Biochemist: The target is a bacterial 8-oxo-dGTP diphosphatase: MKRMKIATAAIISRNGKYLIAKRKVGGIVGGKWEFPGGKVDGDESPKGALARELNEELDINANVGEIFDEHVHRYSTGTIKCLAYKIDFFTGKIELKEHDELRWVFPREFDKIDFVGNDKPICKKIRKLYS

The starting minibinder is: MLSFEEILEKFKEFLKKSAEEDPENMKKGTPEKIVNAFVDAKGYKLTKEEKEKLMKEALKVLEKLEQ

Structure prediction before any mutation:
């Protein structure tokens, strides 16, 4: 019996721009862009997991706010439930620890960016806010 | 597992660094938001009294930033 995996993503915005991160080269999705986040481990809540991941990946302490998007992404070997949360507040200086690059981008730029598949629904939802 | 005294010292160091590096972003917080973000990021399990002690430290820093 396969367990459904839960992944989190952080919606961090400033002045109409959104923070995205380029995955390190290597692996299946290496070099693609994503919203920062990660999988929920063990008994963690999704919000707790996202706060932990943001600290590990970006060296920030974040208040995870309300859910922005929830979708299920299916692939040939299973499914993943993707939970995207708004980040209401954070402290600390954002640093590159696990990614090759960080970028602040406007939603109109999303079409030119090679996002991982799991994050494309999030991009579409953000774009709709500005239509 | 860290003692509360160790967590308090780490929190004071975090507050000092945050106030020096990004004072405008610090000012957007409240003592509760700052403490909860710190605690949640590290997964610390603190009592209500312990959180209140951390909030007192955060308030001191926020008041100093407001001058």
């Amino acid at each position: 019996m396969k367990r459904m995996k839960i992944a989190t993503a952080a919606i961090i915005s400033r002045n109409g721009k959104y923070l995205i991160a380029k995955r390190k080269v290597g692996g299946i999705v290496g070099g693609k862009w994503e919203f920062p986040g990660g999988k929920v481990d063990g008994d963690e809540s999704p919000k707790g997991a996202l706060a932990r991941e943001l600290n590990e990946e970006l060296d920030i302490n974040a208040n995870v706010g309300e859910i922005f998007d929830e979708h299920v992404h299916r692939y040939s070997t299973g499914t993943i439930k993707c939970l995207a949360y708004k980040i209401d507040f954070f402290t600390g200086k954002i640093e590159l620890k696990e990614h090759d690059e960080l970028r602040w981008v406007f939603p109109r730029e999303f079409d030119k960016i090679d996002f991982v598949g799991n994050d494309k629904p999030i991009c579409k939802k953000i774009r709709k806010l500005y239509s | 597992m860290l003692s509360f005294e160790e967590i308090l010292e780490k929190f004071k160091e975090f507050l000092k660094k945050s106030a020096e590096e990004d004072p405008e972003n610090m000012k957007k917080g409240t003592p509760e938001k700052i403490v909860n973000a710190f605690v949640d990021a590290k997964g610390y399990k603190l009592t209500k009294e312990e959180k209140e002690k951390l909030m007192k430290e955060a308030l001191k820093v926020l008041e100093k930033l407001e001058q």

Structural biologist: Every structure and effect here is a computed prediction, with no experiment to confirm it.

Biochemist: What do A41Y and K42Q do to the binder?

Structural biologist: Predicted affinity is lower. In the starting design's third helix, A41 rests against the target's N55 and N61, and K42 hydrogen-bonds to N55. The mutant has no reliable pose. Tyrosine may be too large for the alanine's spot, but either swap could be responsible.

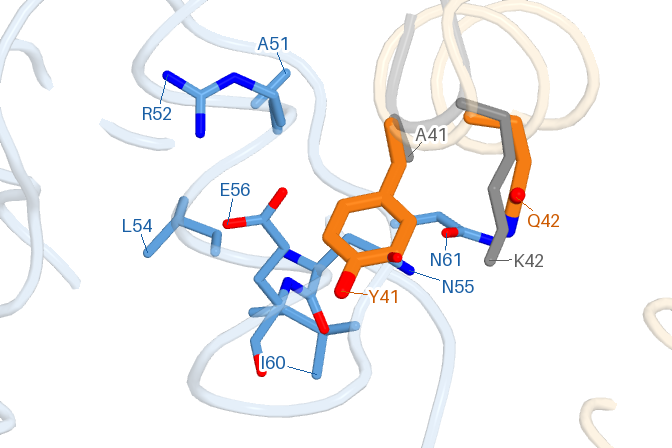
A41Y and K42Q overlaid on the earlier pose near N55 and N61, with old side chains gray, new ones orange and target residues blue. These views use one predicted model apiece and draw its polar contacts as dashes; the discussion ignores those that don't recur across predictions.

Biochemist: How about A37T with F38Y, on the same helix?

Structural biologist: The pair is computed to be unfavorable. A37 lies against the target's N61 and A62, while F38 only grazes N61. Branched threonine could crowd that fit, though the mutant's placement is too uncertain to say.

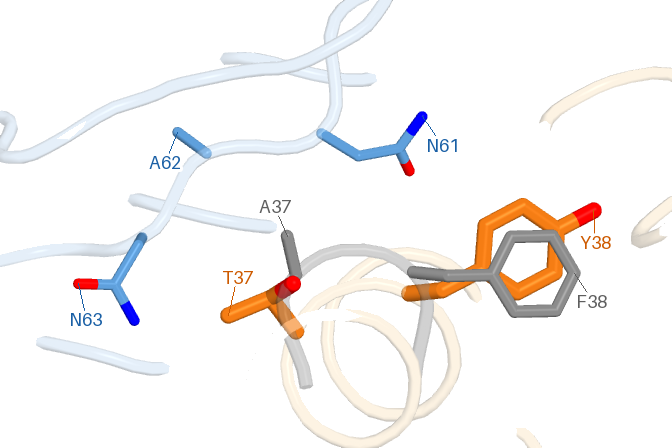
A37T and F38Y beside the target's N61, A62 and N63.

Biochemist: And F14Y, G29L and A41E together?

Structural biologist: That mutant is expected to be a weaker binder. F14, in the first helix, sits against the target's N61 and T91, and G29, in a loop, skims its F89. These swaps all add bulk, and A41E puts a charge by the target's N55 and N61. With no dependable pose, the cause stays open.

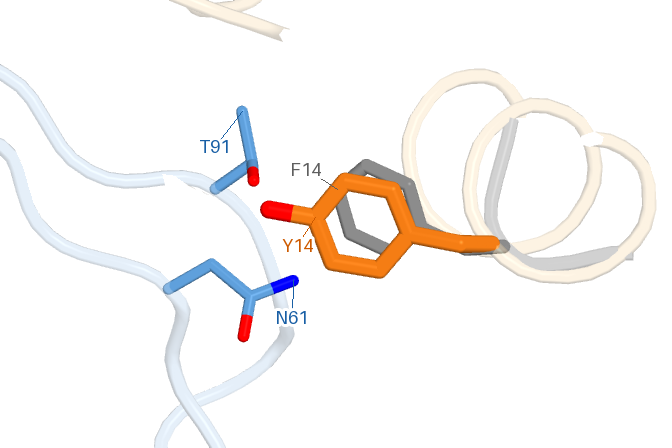
F14Y overlaid on the earlier pose, with the target's N61 and T91.

Biochemist: What if A41D is paired with K42R?

Structural biologist: Predicted affinity drops, and the binding position is unclear. Arginine could in principle keep lysine's hydrogen bond to the target's N55. Aspartate may be costly to strip of water where alanine fits, but its effect isn't isolated.

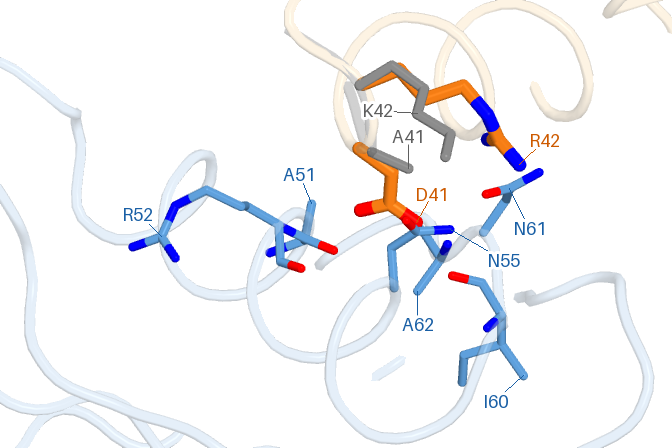
A41D and K42R overlaid on the earlier pose near the target's R52, N55 and N61.

Biochemist: Where do S18Y, A37S and F38L take us?

Structural biologist: To an expected weaker binder, so the starting design remains the current lead. S18, in the first helix, brushes the target's T91 and G92. The swaps enlarge that residue, make position 37 polar and trim position 38. No convincing complex emerges to show which matters.

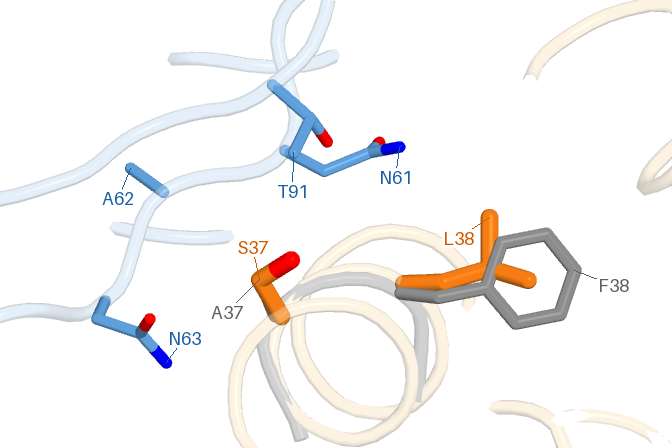
A37S and F38L with the target's N61, A62, N63 and T91.

Biochemist: What about F14L alone?

Structural biologist: Predicted affinity is much higher, and this becomes the current lead. Phenylalanine presses against the target's N61 and T91, whereas leucine hardly reaches them. Those contacts don't explain the gain. Leucine might let the helices settle better, but that is conjecture.

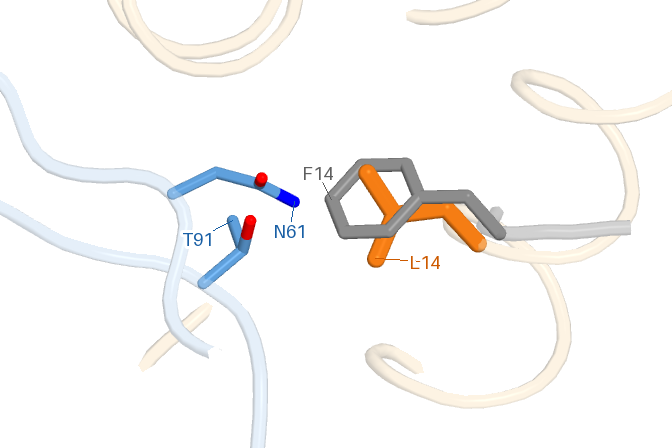
F14L beside the target's N61 and T91.

Biochemist: With L14 in place, what do K33M and G43Q do?

Structural biologist: They are computed to be strongly favorable, and both carry forward. M33, in the third helix, keeps the backbone hydrogen bond to the target's N63 and the contact with its F89, though it stops packing against N63. An uncharged, greasy chain plausibly suits that aromatic ring.

In the loop after that helix, G43 has no consistent contact. Q43 hydrogen-bonds to the target's E44 and the backbone of G48, and lies against R52. Its amide can both donate and accept hydrogen bonds, which fits this polar patch. The credit can't be divided between the swaps.

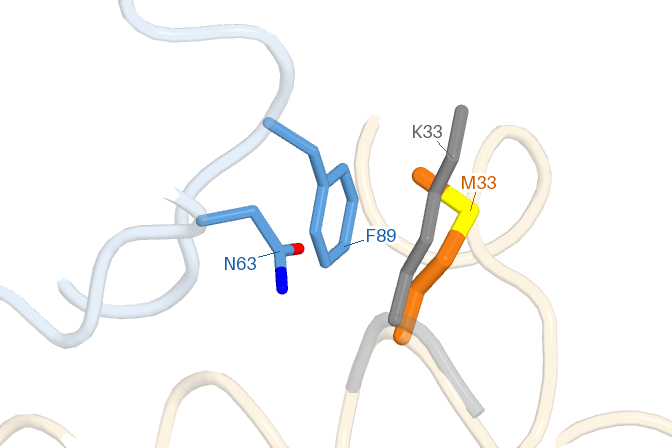
K33M with the target's N63 and F89.

Biochemist: How do N36F, D40E and A41V fare in the third helix?

Structural biologist: The mutant is expected to be a much weaker binder. F36, like N36, only skims the target's N63. D40 brushes its G48, A51 and R52, and E40 just G48. V41 adds the target's A51 to the alanine's contacts.

The binder's first helix gains contact with T91 and K93, but Q43 loses its hydrogen bond to E44 and its packing against R52, and K42 no longer rests on N55. I infer that the added bulk shifts the binder away from that polar patch.

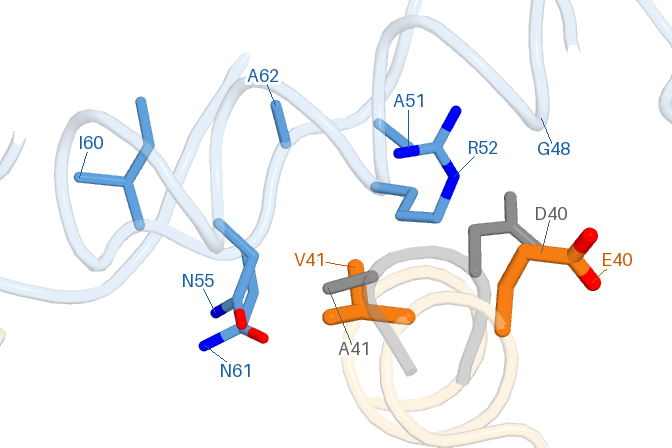
A41V and D40E near the target's G48, A51, R52, N55 and N61.

Biochemist: And E21A, M26R and A37Y?

Structural biologist: Predicted affinity falls sharply, with no trustworthy pose. E21 and M26 make only glancing contact with the target's K93 and T91, respectively. A37 fits closely against its N61 and A62, so tyrosine there is my main suspect, although the charge changes could contribute.

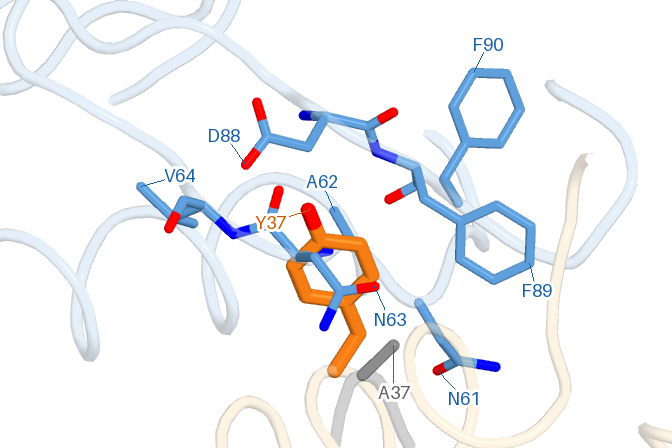
A37Y overlaid on the earlier pose near the target's N61, A62, N63 and F89.

Biochemist: What happens when A37Y comes with N36S?

Structural biologist: That is computed to be highly unfavorable, again without a credible pose. N36S shortens a side chain that only brushes the target's N63. Since both A37Y mutants fare badly, lack of room for the ring is a reasonable inference, though unproven.

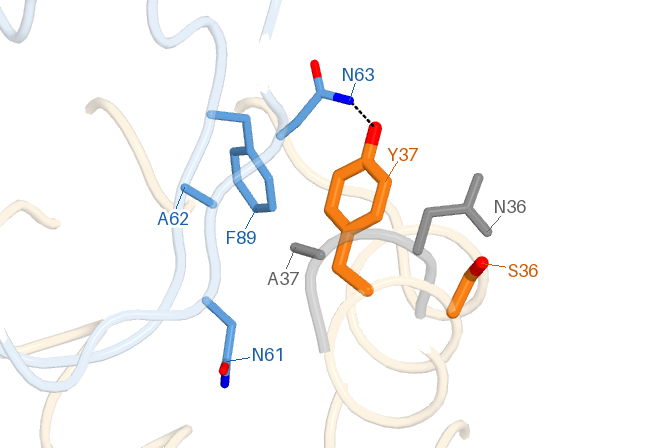
A37Y and N36S beside the target's N61, A62, N63 and F89.

Biochemist: How about M26Y with F38L?

Structural biologist: Predicted affinity is lower. In the second helix, Y26 leans on the target's T91, which methionine only grazes, while L38 stays at the fringe of N61. L14 and S18 also settle against T91, and S18 hydrogen-bonds to the target's G92 backbone. Yet Q43 stops packing against R52, so gains around T91 may come at the other end's expense.

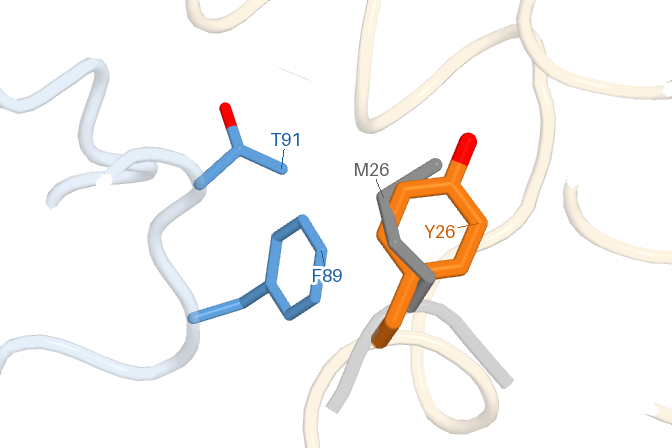
M26Y with the target's F89 and T91.

Biochemist: What does I34L do in the third helix?

Structural biologist: Predicted affinity is essentially unchanged, and the current lead keeps isoleucine. Both side chains cover the target's F89, as similar hydrophobic groups might. The binder's K28 gains contact with F89 and M33 with N63, while K42 loses its packing against N55.

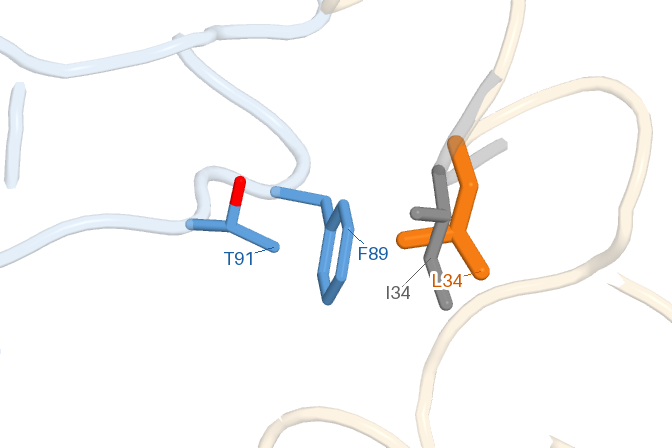
I34L beside the target's F89 and T91.

Biochemist: And L14Y by itself?

Structural biologist: It is computed to be unfavorable. Where leucine hardly touches, tyrosine packs against the target's N61 and T91, hydrogen-bonds to both, and also bonds to the backbone of T91 and G92. The binder's K42 loses its packing against N55, but the contacts don't readily explain the decline.

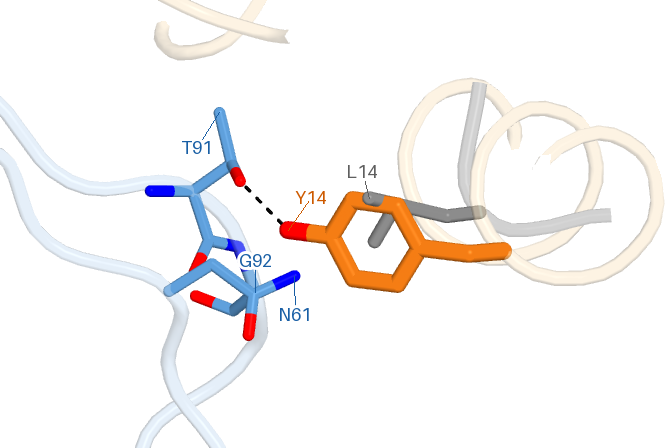
L14Y with the target's N61, T91 and G92.

Biochemist: What about G29W with A41D?

Structural biologist: We expect a far weaker binder, and its placement is unresolved. Tryptophan replaces a flexible loop glycine near the target's F89, and aspartate brings charge to the alanine's spot by N55 and N61. Either could disrupt the fit.

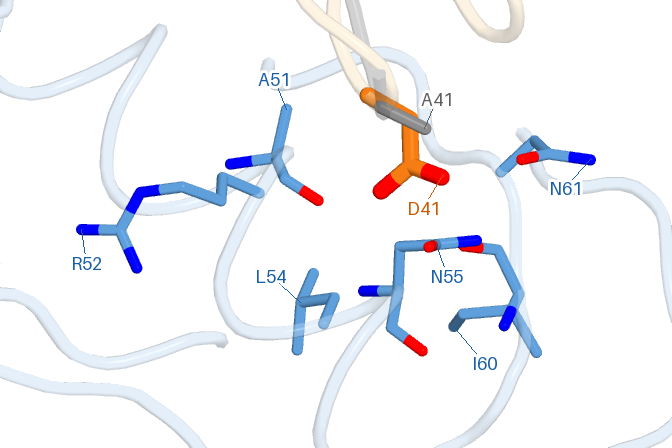
A41D overlaid on the earlier pose near the target's A51, R52, N55 and N61.

Biochemist: How does L14Y do alongside K28R and D40G?

Structural biologist: This mutant is expected to be a stronger binder and becomes the current lead. Y14 packs against the target's N61 and T91 and hydrogen-bonds to T91. R28, in the second helix, only skims F89, and G40 only skims G48, A51 and R52, much like the residues they replace.

The third helix changes its contacts. N36 gains a hydrogen bond to the target's N63, M33 trades its backbone bond to N63 for packing, A37 reaches F89, and K42 lets go of N55. Since L14Y alone lowers predicted affinity, one or both companions evidently matter. Removing the side chain at 40 might let the helix seat differently.

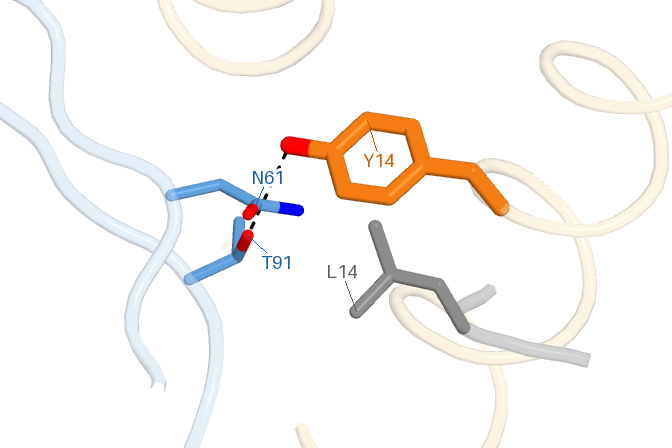
L14Y beside the target's N61 and T91.

Biochemist: And M33F on that background?

Structural biologist: Predicted affinity is much lower. F33 keeps methionine's contacts with the target's N63 and F89 and adds D88. K42 regains its hydrogen bond to N55, but N36 loses its bond to N63, and A37 moves from F89 to N63. The binder's R28 also comes near the target's R14, where like charges repel. The rigid ring probably displaces a fit that flexible methionine allows.

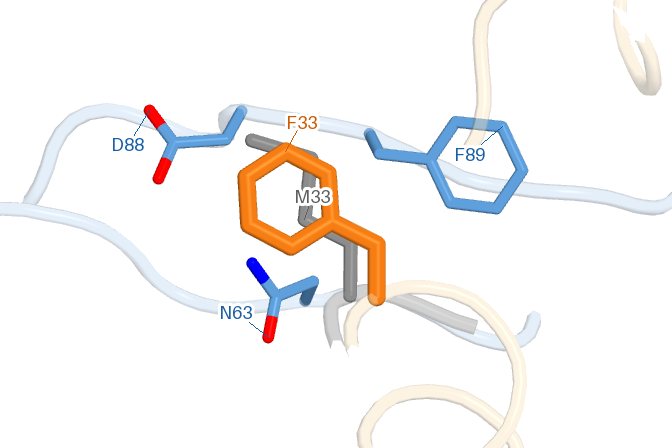
M33F with the target's N63, D88 and F89.

Biochemist: Which design comes out best overall?

Structural biologist: The one with F14Y, K28R, K33M, D40G and G43Q relative to the start. Its predicted affinity is much higher, and its interface is modelled with confidence.

Its sequence is: MLSFEEILEKFKEYLKKSAEEDPENMKRGTPEMIVNAFVGAKQYKLTKEEKEKLMKEALKVLEKLEQ

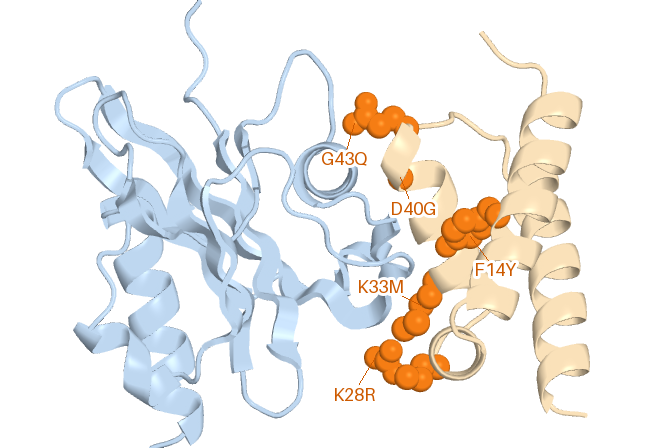
The whole final complex, with the target pale blue, the binder pale orange and side chains that differ from the start as orange spheres.

Biochemist: So what does this target want from a binder?

Structural biologist: The predictions favor small alanines at binder positions 37 and 41, against the target's surface from N55 to A62. Every mutant replacing either has lower predicted affinity, though always with other swaps present. The target's F89 suits aliphatic side chains, with methionine at 33 and isoleucine or leucine at 34.

Polar amides supply hydrogen bonds, from the binder's N25 to the target's F90 backbone, from N36 to N63, and from Q43 to E44 and the G48 backbone. At binder position 14, facing N61 and T91, leucine is favored over either aromatic residue as a lone swap, while tyrosine does well together with R28 and G40.

The predictions argue against phenylalanine at 33, bulk or polarity at 37 and 41, and extra contact around the target's T91 that loosens Q43's hold.